Interviewer: The target is Mini-ribonuclease 3 from Cohnella, with this sequence: MTELRTNVPPPPVIAPELPPDQPVNLLNPIVLAYVGDAVFEVYIRQRLIASASRKPHELHKAATRYVSAAAQARLLARWAPLLTEEEADIARRGRNAKSGSPPRNADPGDYRHATGLESLVGYLYYRGERERLEKLIGLAFEPEETKPEGSA

The starting design is a minibinder of 67 residues: MKVDGLSKSEKEKLNGILLDKFFDHAEIFDAYSKAKKATSSKKLKKRYQSKIDIARSAMKKVGKLRK

Backbone model:
């Protein structure tokens, strides 16, 4: 070993440093959604911070509009035609998973679809599919009402 | 199909219905994919592949109908 370490520490990496003890495709969809809920919020917050200078309470308020079950269900609807067969299967299993009672104020359909989205996010996270996550979650920040096929 | 005349609440219900249809077709896709793997009949494999292709196409088309 002749390499001298210079003065650059490795950057901290917030990635799955503790991989699951099962293949990711065998994890319970609710467990995938558990992780995916946190991962989704990290991606949303990073995008909001990058897009504009905001005070902390404005960031919190803005993020809430993206992380609700209804917002996640709308985003999953935008993802649907773009999903691979494997991705659609993961989202389907999350949507169909038997979980506890949905929140009283949430539409049950939105809650199921949000769980499907979060299961897919957790799945992609554990697989290290960072670019895929960035692409899919980034759609939340792109307009829907204009001609959508016109972008790159 | 255009939905511009719907309220916000009606558009969200339509999105939910379309997502449910998307996942109905995903279920069909999974079922026929498993059936195709389970048979040695070349005739049945071809028939099941036709069903798989239809389900795949329907999943993509349903996702686009929300606009």
């Amino acid at each position: 070993m002749t390499e001298l370490r210079t003065n650059v520490p490795p950057p901290p990496v917030i990635a799955p440093e503790l991989p699951p003890d099962q293949p990711v495709n065998l994890l319970n969809p609710i467990v995938l959604a558990y992780v995916g809920d946190a991962v989704f919020e990290v991606y949303i917050r990073q995008r909001l911070i990058a897009s504009a200078s905001r005070k902390p309470h404005e960031l919190h308020k803005a993020a809430t509009r993206y992380v609700s079950a209804a917002a996640q269900a709308r985003l999953l609807a935008r993802w649907a035609p773009l999903l691979t067969e494997e991705e659609a299967d993961i989202a389907r299993r999350g949507r169909n998973a038997k979980s506890g009672s949905p929140p009283r104020n949430a539409d049950p359909g939105d809650y199921r679809h949000a769980t499907g989205l979060e299961s897919l996010v957790g799945y992609l996270y554990y697989r290290g599919e960072r670019e895929r996550l960035e692409k899919l979650i980034g759609l939340a920040f792109e307009p829907e009402e204009t001609k959508p096929e016109g972008s790159a | 199909m255009k939905v511009d005349g719907l309220s916000k609440s009606e558009k969200e219900k339509l999105n939910g219905i379309l997502l449910d249809k998307f996942f109905d077709h995903a279920e069909i896709f999974d079922a026929y994919s498993k059936a195709k793997k389970a048979t040695s009949s070349k005739k049945l494999k071809k028939r099941y592949q036709s069903k798989i292709d239809i389900a795949r196409s329907a999943m993509k088309k349903v996702g686009k109908l929300r606009k």

Where do the two meet?

Designer: Mostly along the binder's first helix. Its Leu19, Phe22 and Phe23 cover a helical patch of the target that includes Leu76, Ala77, Ala80, Ala88, Ala91 and His113. Around them, acidic binder residues pair with the target's Arg74, Arg92 and Arg95, while Arg56 and Arg66 on the binder's second helix reach target glutamates. All structures and outcomes here are computed rather than measured, with changes in binding reflecting how a prediction rates each variant's interface.

Interviewer: How does the design with F29R fare?

Designer: It underperforms the start in silico. The binder's Phe29, on the first helix, rests against the target's Glu85. Arginine could in principle pair with that glutamate, but the variant has no reliable bound position, so nothing shows that it does. The start remains the current lead.

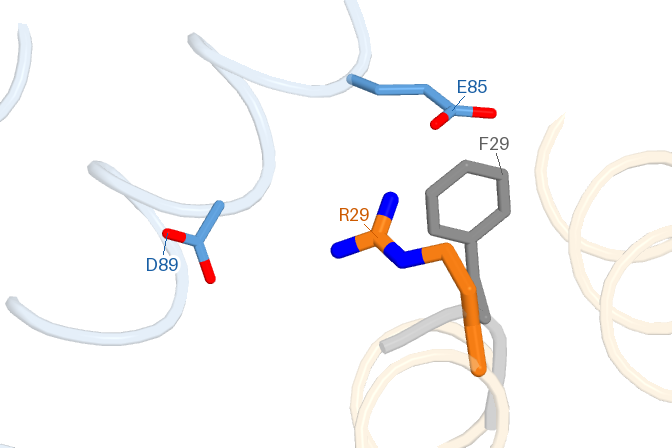
F29R beside the target's Glu85 and Asp89, with the old side chain in gray, the new one in orange and target residues in blue. Dashes in these pictures mark polar contacts in a single prediction; the discussion ignores those that don't recur across predictions.

Interviewer: What about E12A/L19K?

Designer: That pair underperforms in silico by a wide margin. On the first helix, Glu12 forms a salt bridge with the target's Arg74, and Leu19 nestles against its Leu76, Ala77 and His113. The variant cannot be placed with confidence. Burying a charged lysine in a largely nonpolar patch is a plausible cost, although this design cannot separate it from losing the salt bridge.

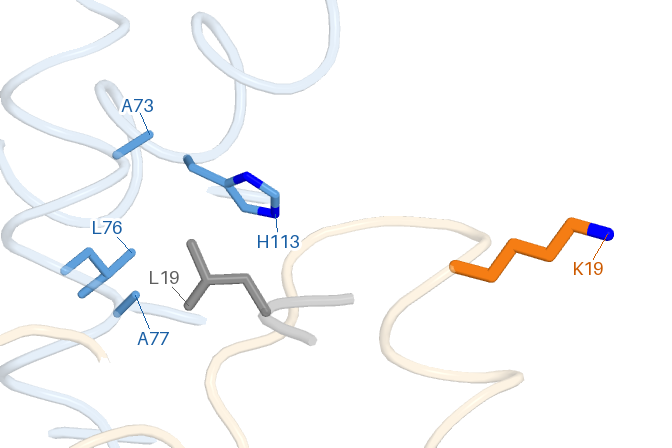
L19K laid onto the earlier pose, near the target's Ala73, Leu76, Ala77 and His113.

Interviewer: And M59V?

Designer: In silico, it underperforms the current lead. Met59, on the binder's second helix, only grazes the target's Ala88, and the variant's placement is uncertain, so contacts explain little. Valine is shorter and less comfortable in a helix, which might affect the binder's own packing.

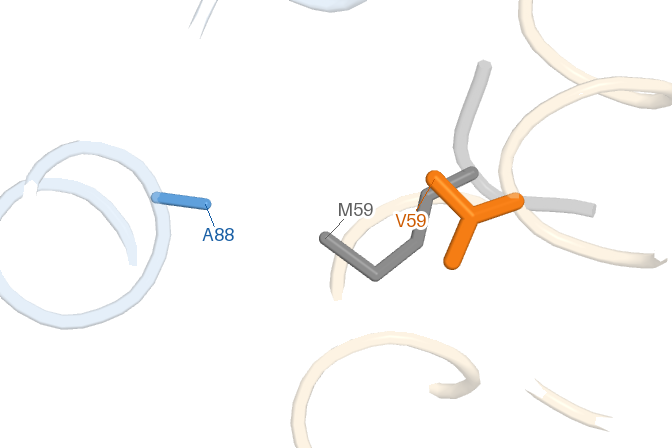
M59V shown with the target's Ala88.

Interviewer: What does F23M do?

Designer: This design underperforms in silico. The binder's Phe23 sits at the center of the site, among the target's Leu76, Ala91, Arg92, Arg95 and His113. With methionine, no dependable pose emerges. It is still hydrophobic, but a flexible chain probably fills this space less well than a flat, rigid ring.

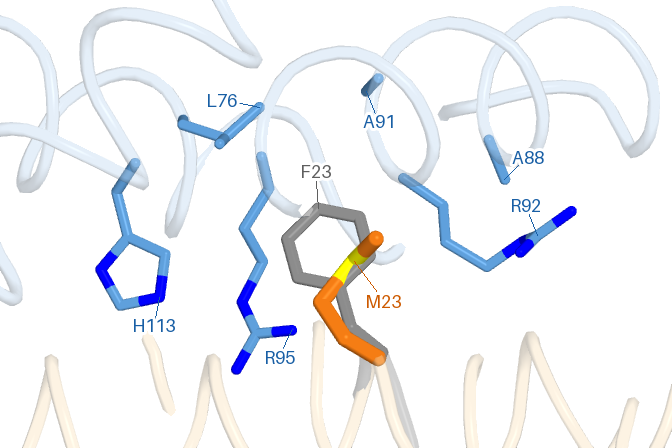
F23M overlaid on the earlier pose, among the target's Leu76, Ala91, Arg92, Arg95 and His113.

Interviewer: How about F22Y?

Designer: It underperforms heavily in silico. Phe22, on the first helix, lies over the target's Ala80 and Ala88, and with tyrosine the complex becomes uncertain. The only addition is a hydroxyl, but alanine side chains offer it no hydrogen bond, so it may be crowded or buried without a partner.

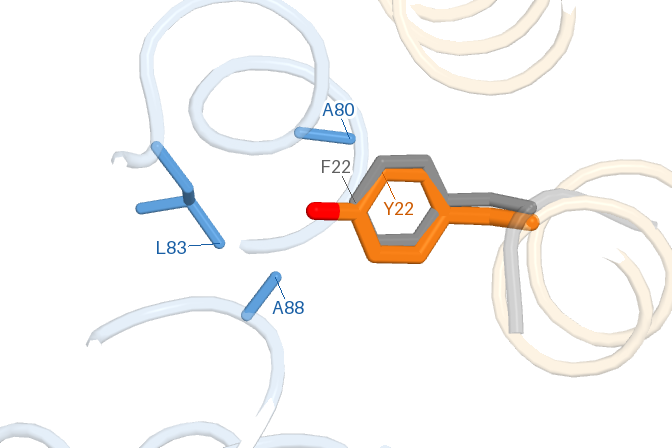
F22Y laid onto the earlier pose, beside the target's Ala80, Leu83 and Ala88.

Interviewer: What happens with E12K?

Designer: It comes out about level with the current lead in silico and is not kept. The salt bridge from the binder's Glu12 to the target's Arg74 disappears, and lysine merely brushes the target's Ala70. The binder's Glu27 also loses its bridge to the target's Arg92. Neither pairing seems essential here, perhaps because water competes well for charges at an interface's edge.

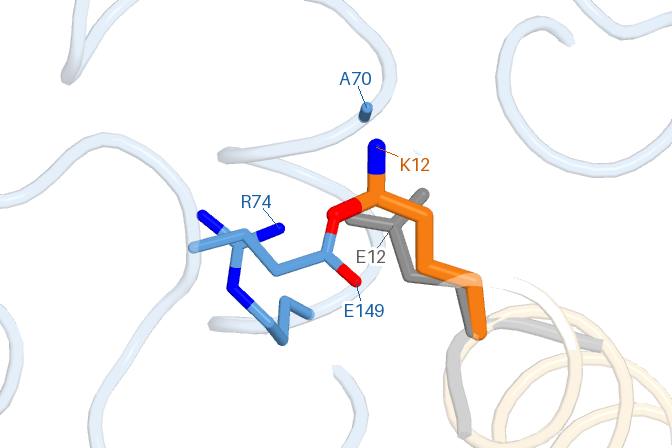
E12K with the target's Ala70, Arg74 and Glu149.

Interviewer: And R56N?

Designer: That mutation underperforms in silico. Arg56 reaches from the binder's second helix to form a salt bridge with the target's Glu85. Asparagine is neutral and much shorter, and the variant has no clear docking position. I infer that this charge pair helps anchor the second helix.

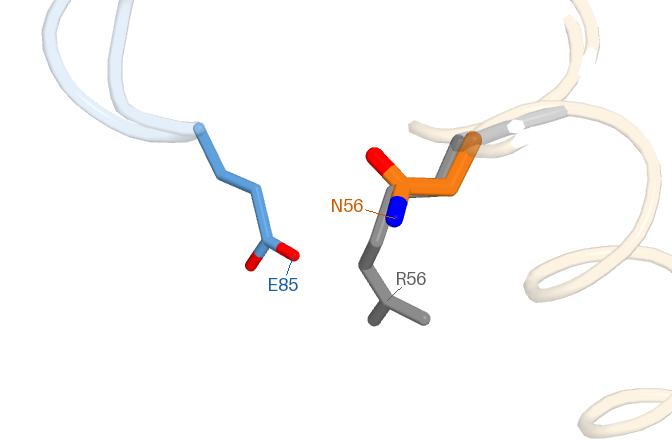
R56N superimposed on the earlier pose, with the target's Glu85.

Interviewer: Where does F29M land?

Designer: It outperforms the start in silico and becomes the current lead. The binder's Met29 rests against the target's Glu85 just as Phe29 does, so the contacts do not explain the gain. A flexible, uncharged side chain may settle more easily here. Flexibility alone seems insufficient, given the result with arginine.

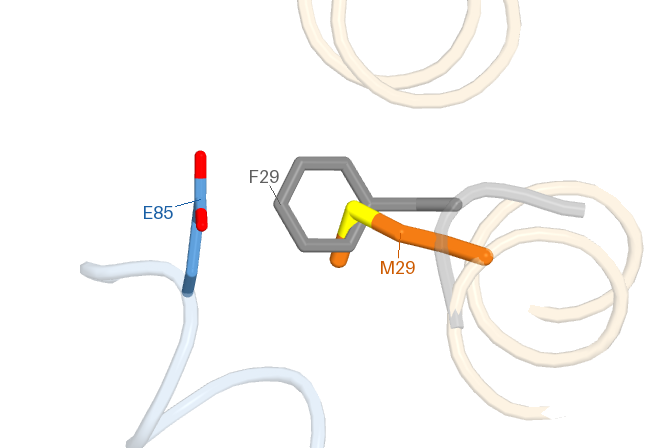
F29M next to the target's Glu85.

Interviewer: With Met29 carried forward, what does A26W/E27M do?

Designer: It underperforms sharply in silico. In the current lead, Ala26 and Glu27 on the first helix both touch the target's Arg92. Glu27 also forms a salt bridge with it and a hydrogen bond with the target's Asn96. The variant yields no trustworthy pose. Tryptophan may be too bulky, and methionine cannot replace those polar interactions, so either mutation could be responsible.

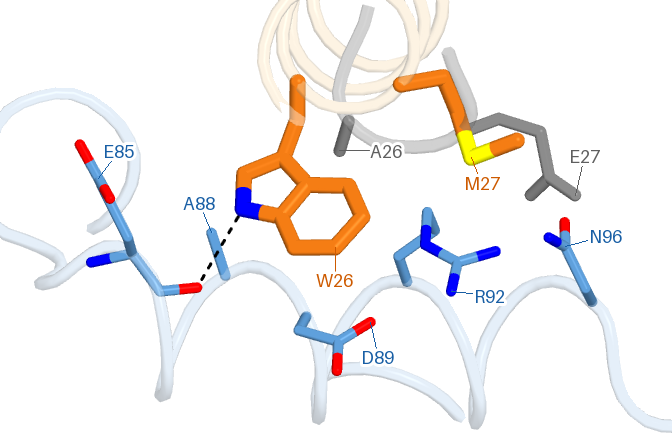
A26W/E27M with the target's Glu85, Ala88, Asp89, Arg92 and Asn96.

Interviewer: How does F23M behave in this background?

Designer: Here it underperforms the current lead greatly in silico. The binder's Phe23 has the same target neighbors as before, from Leu76 to His113, and methionine again leaves the pose unresolved. Having Met29 apparently does not make the ring dispensable.

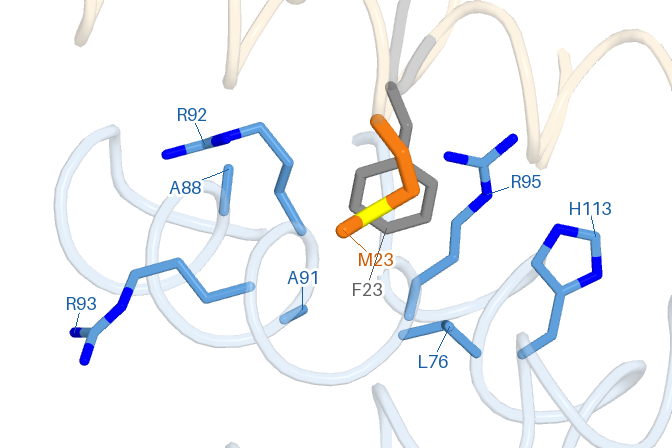
F23M laid onto the earlier pose, with target residues including Leu76, Arg92, Arg95 and His113.

Interviewer: What about F23W/R66A?

Designer: In silico, this design underperforms by a long way. It enlarges the binder's central ring and removes Arg66, which lies against the target's Ala77 and Arg78 and forms a salt bridge with its Glu144. Alanine would relieve the repulsion between the arginines but give up that bridge. With both mutations together and no reliable placement, I cannot apportion the loss.

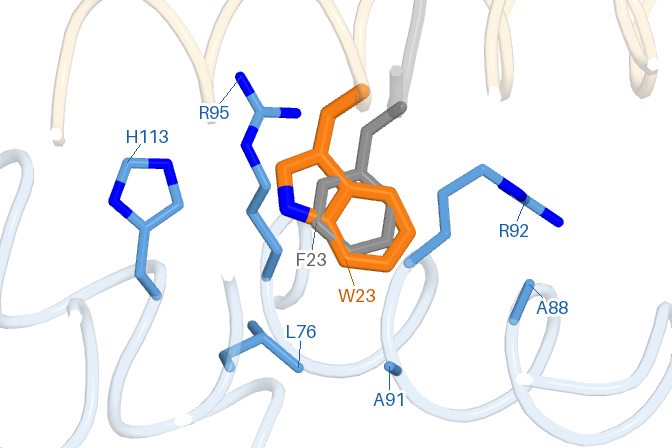
F23W among the target's Leu76, Ala88, Ala91, Arg92, Arg95 and His113.

Interviewer: And F23V?

Designer: Valine underperforms severely in silico, with no convincing bound arrangement. It is probably too short to span the space that the binder's Phe23 fills between the target's Leu76 and Arg95. It also branches close to the backbone, which tends to disfavor a helix.

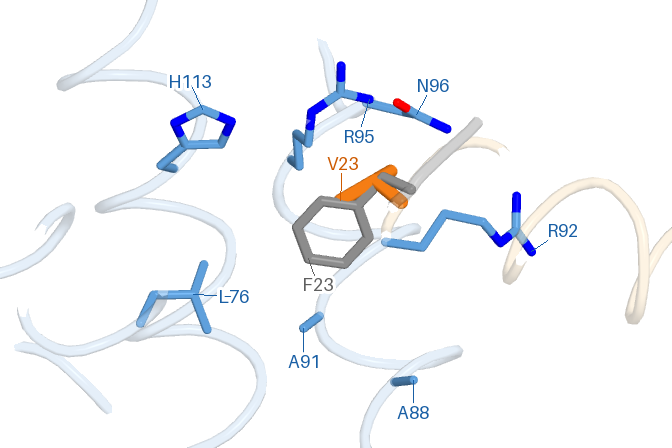
F23V overlaid on the earlier pose, with target residues including Leu76, Arg92, Arg95 and His113.

Interviewer: How does F23L compare with the current lead?

Designer: It too underperforms by a large margin in silico, and its pose is uncertain. Leucine is hydrophobic and suits helices, so those properties seem not to be enough. The flat face of the binder's Phe23 may fit against the target's arginines and His113 in a way that aliphatic side chains cannot.

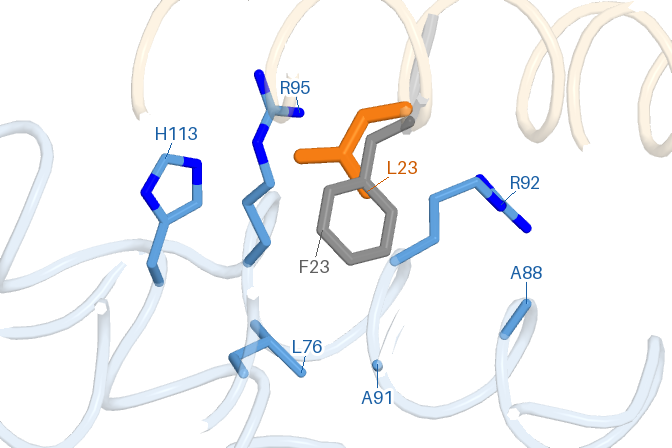
F23L laid onto the earlier pose, near the target's Leu76, Ala91, Arg92, Arg95 and His113.

Interviewer: What comes of E27D/K67Q?

Designer: The pair outperforms in silico, so both mutations join Met29 in the current lead. The binder's Asp27 keeps glutamate's packing and salt bridge with the target's Arg92, and its hydrogen bond to the target's Asn96. At the binder's tail, Lys67 has no stable contact, whereas Gln67 leans on the target's Pro81. The binder's Arg66 also stops packing against the target's Arg78. A shorter acid may give up less freedom on binding, or the tail may sit better, but neither mutation is isolated.

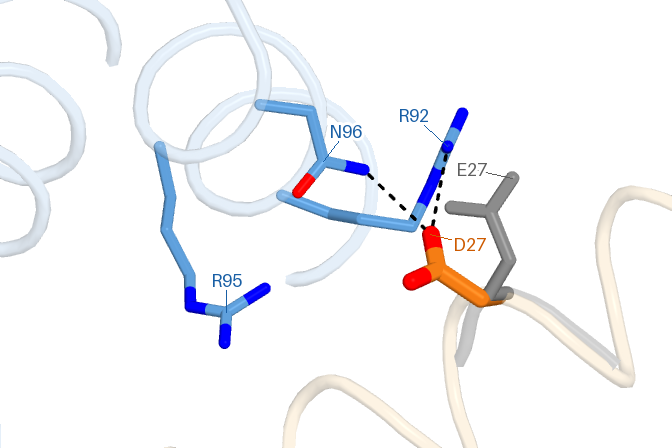
E27D with the target's Arg92, Arg95 and Asn96.

Interviewer: What does R66L do from there?

Designer: This design outperforms in silico and takes over as the current lead. Arg66, on the binder's second helix, gives up its salt bridge with the target's Glu144, and leucine only skims the target's Ala77, Ala80 and Pro81. Elsewhere, the binder's Asp24 and Asp27 gain salt bridges with the target's Arg95. The benefit may be partly indirect, with a neutral side chain letting the first helix settle differently.

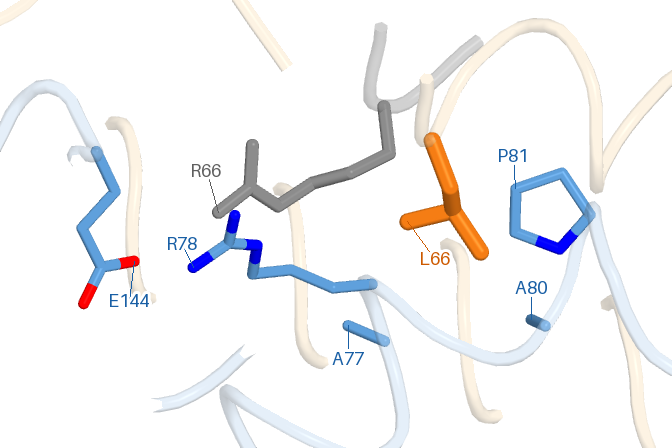
R66L with the target's Ala77, Arg78, Ala80, Pro81 and Glu144.

Interviewer: And F23W on its own?

Designer: It underperforms the current lead steeply in silico. The binder's Trp23 keeps all of phenylalanine's target neighbors and adds Ala88. However, the binder's Leu19 loses the target's Leu76, its Phe22 loses the target's Ala88, and its Asp24 no longer pairs with the target's Arg95. The larger ring seems to make room at its neighbors' expense, so extra contact at one position can cost the interface as a whole.

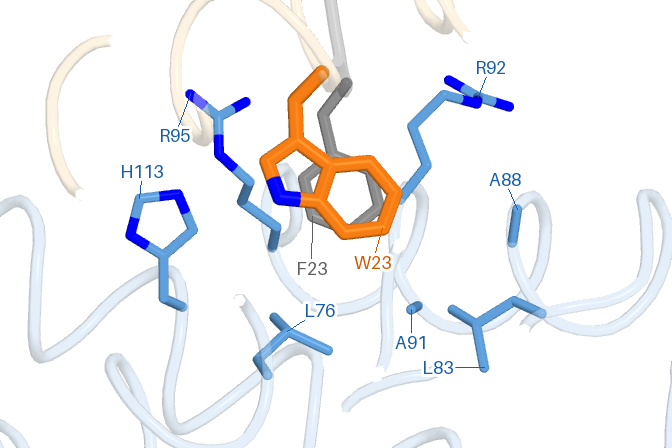
F23W surrounded by the target's Leu76, Leu83, Ala88, Ala91, Arg92, Arg95 and His113.

Interviewer: How does M1D/F23Y fare?

Designer: By a wide margin, it underperforms in silico. Met1, in a loop at the binder's beginning, makes only glancing contact with the target's Glu145, while Phe23 occupies its usual pocket. The variant cannot be positioned reliably. Aspartate might repel that glutamate, and tyrosine's hydroxyl might fit the pocket poorly, but their effects cannot be told apart.

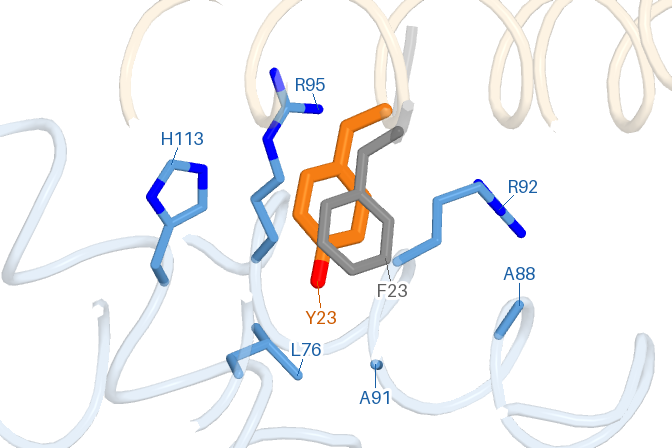
F23Y superimposed on the earlier pose, among the target's Leu76, Ala91, Arg92, Arg95 and His113.

Interviewer: Which design is best overall?

Designer: The one carrying E27D/F29M/R66L/K67Q. It far outperforms the start in silico, and its interface is predicted with confidence. Its sequence is: MKVDGLSKSEKEKLNGILLDKFFDHADIMDAYSKAKKATSSKKLKKRYQSKIDIARSAMKKVGKLLQ

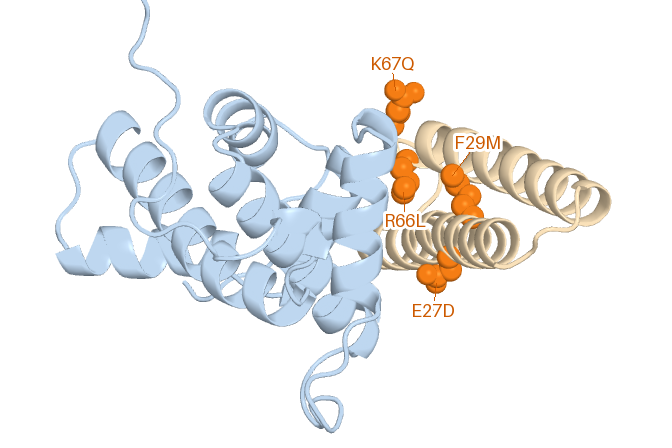
The whole final complex, with the target in pale blue, the binder in pale orange and side chains that differ from the start as orange spheres.

Interviewer: So what does this target want from a binder?

Designer: The predictions favor a helix that lays Leu19, Phe22 and Phe23 over the target's Leu76, the nearby alanines and His113. Phenylalanine at binder position 23 is the clearest preference, since methionine, valine, leucine and tryptophan each fall short as single mutations.

Beside that core, they favor acidic side chains. The binder's Asp20 pairs with the target's Arg95 and Arg112, and its Asp24, Asp27 and Asp30 between them engage the target's Arg92 and Arg95. On the second helix, Arg56 appears worth keeping opposite the target's Glu85, whereas binder position 12 tolerates a reversed charge. Methionine at 29 and leucine at 66 are preferred, though neither is a main contact in the final complex, and Asp27 and Gln67 are supported only as a pair.

The predictions argue against resizing the central ring, adding a hydroxyl at binder position 22, or placing arginine at 29 or valine at 59. Less certainly, because the evidence comes from paired mutations, they also disfavor a charge at 19, tyrosine at 23, and bulk at 26 combined with loss of the acid at 27.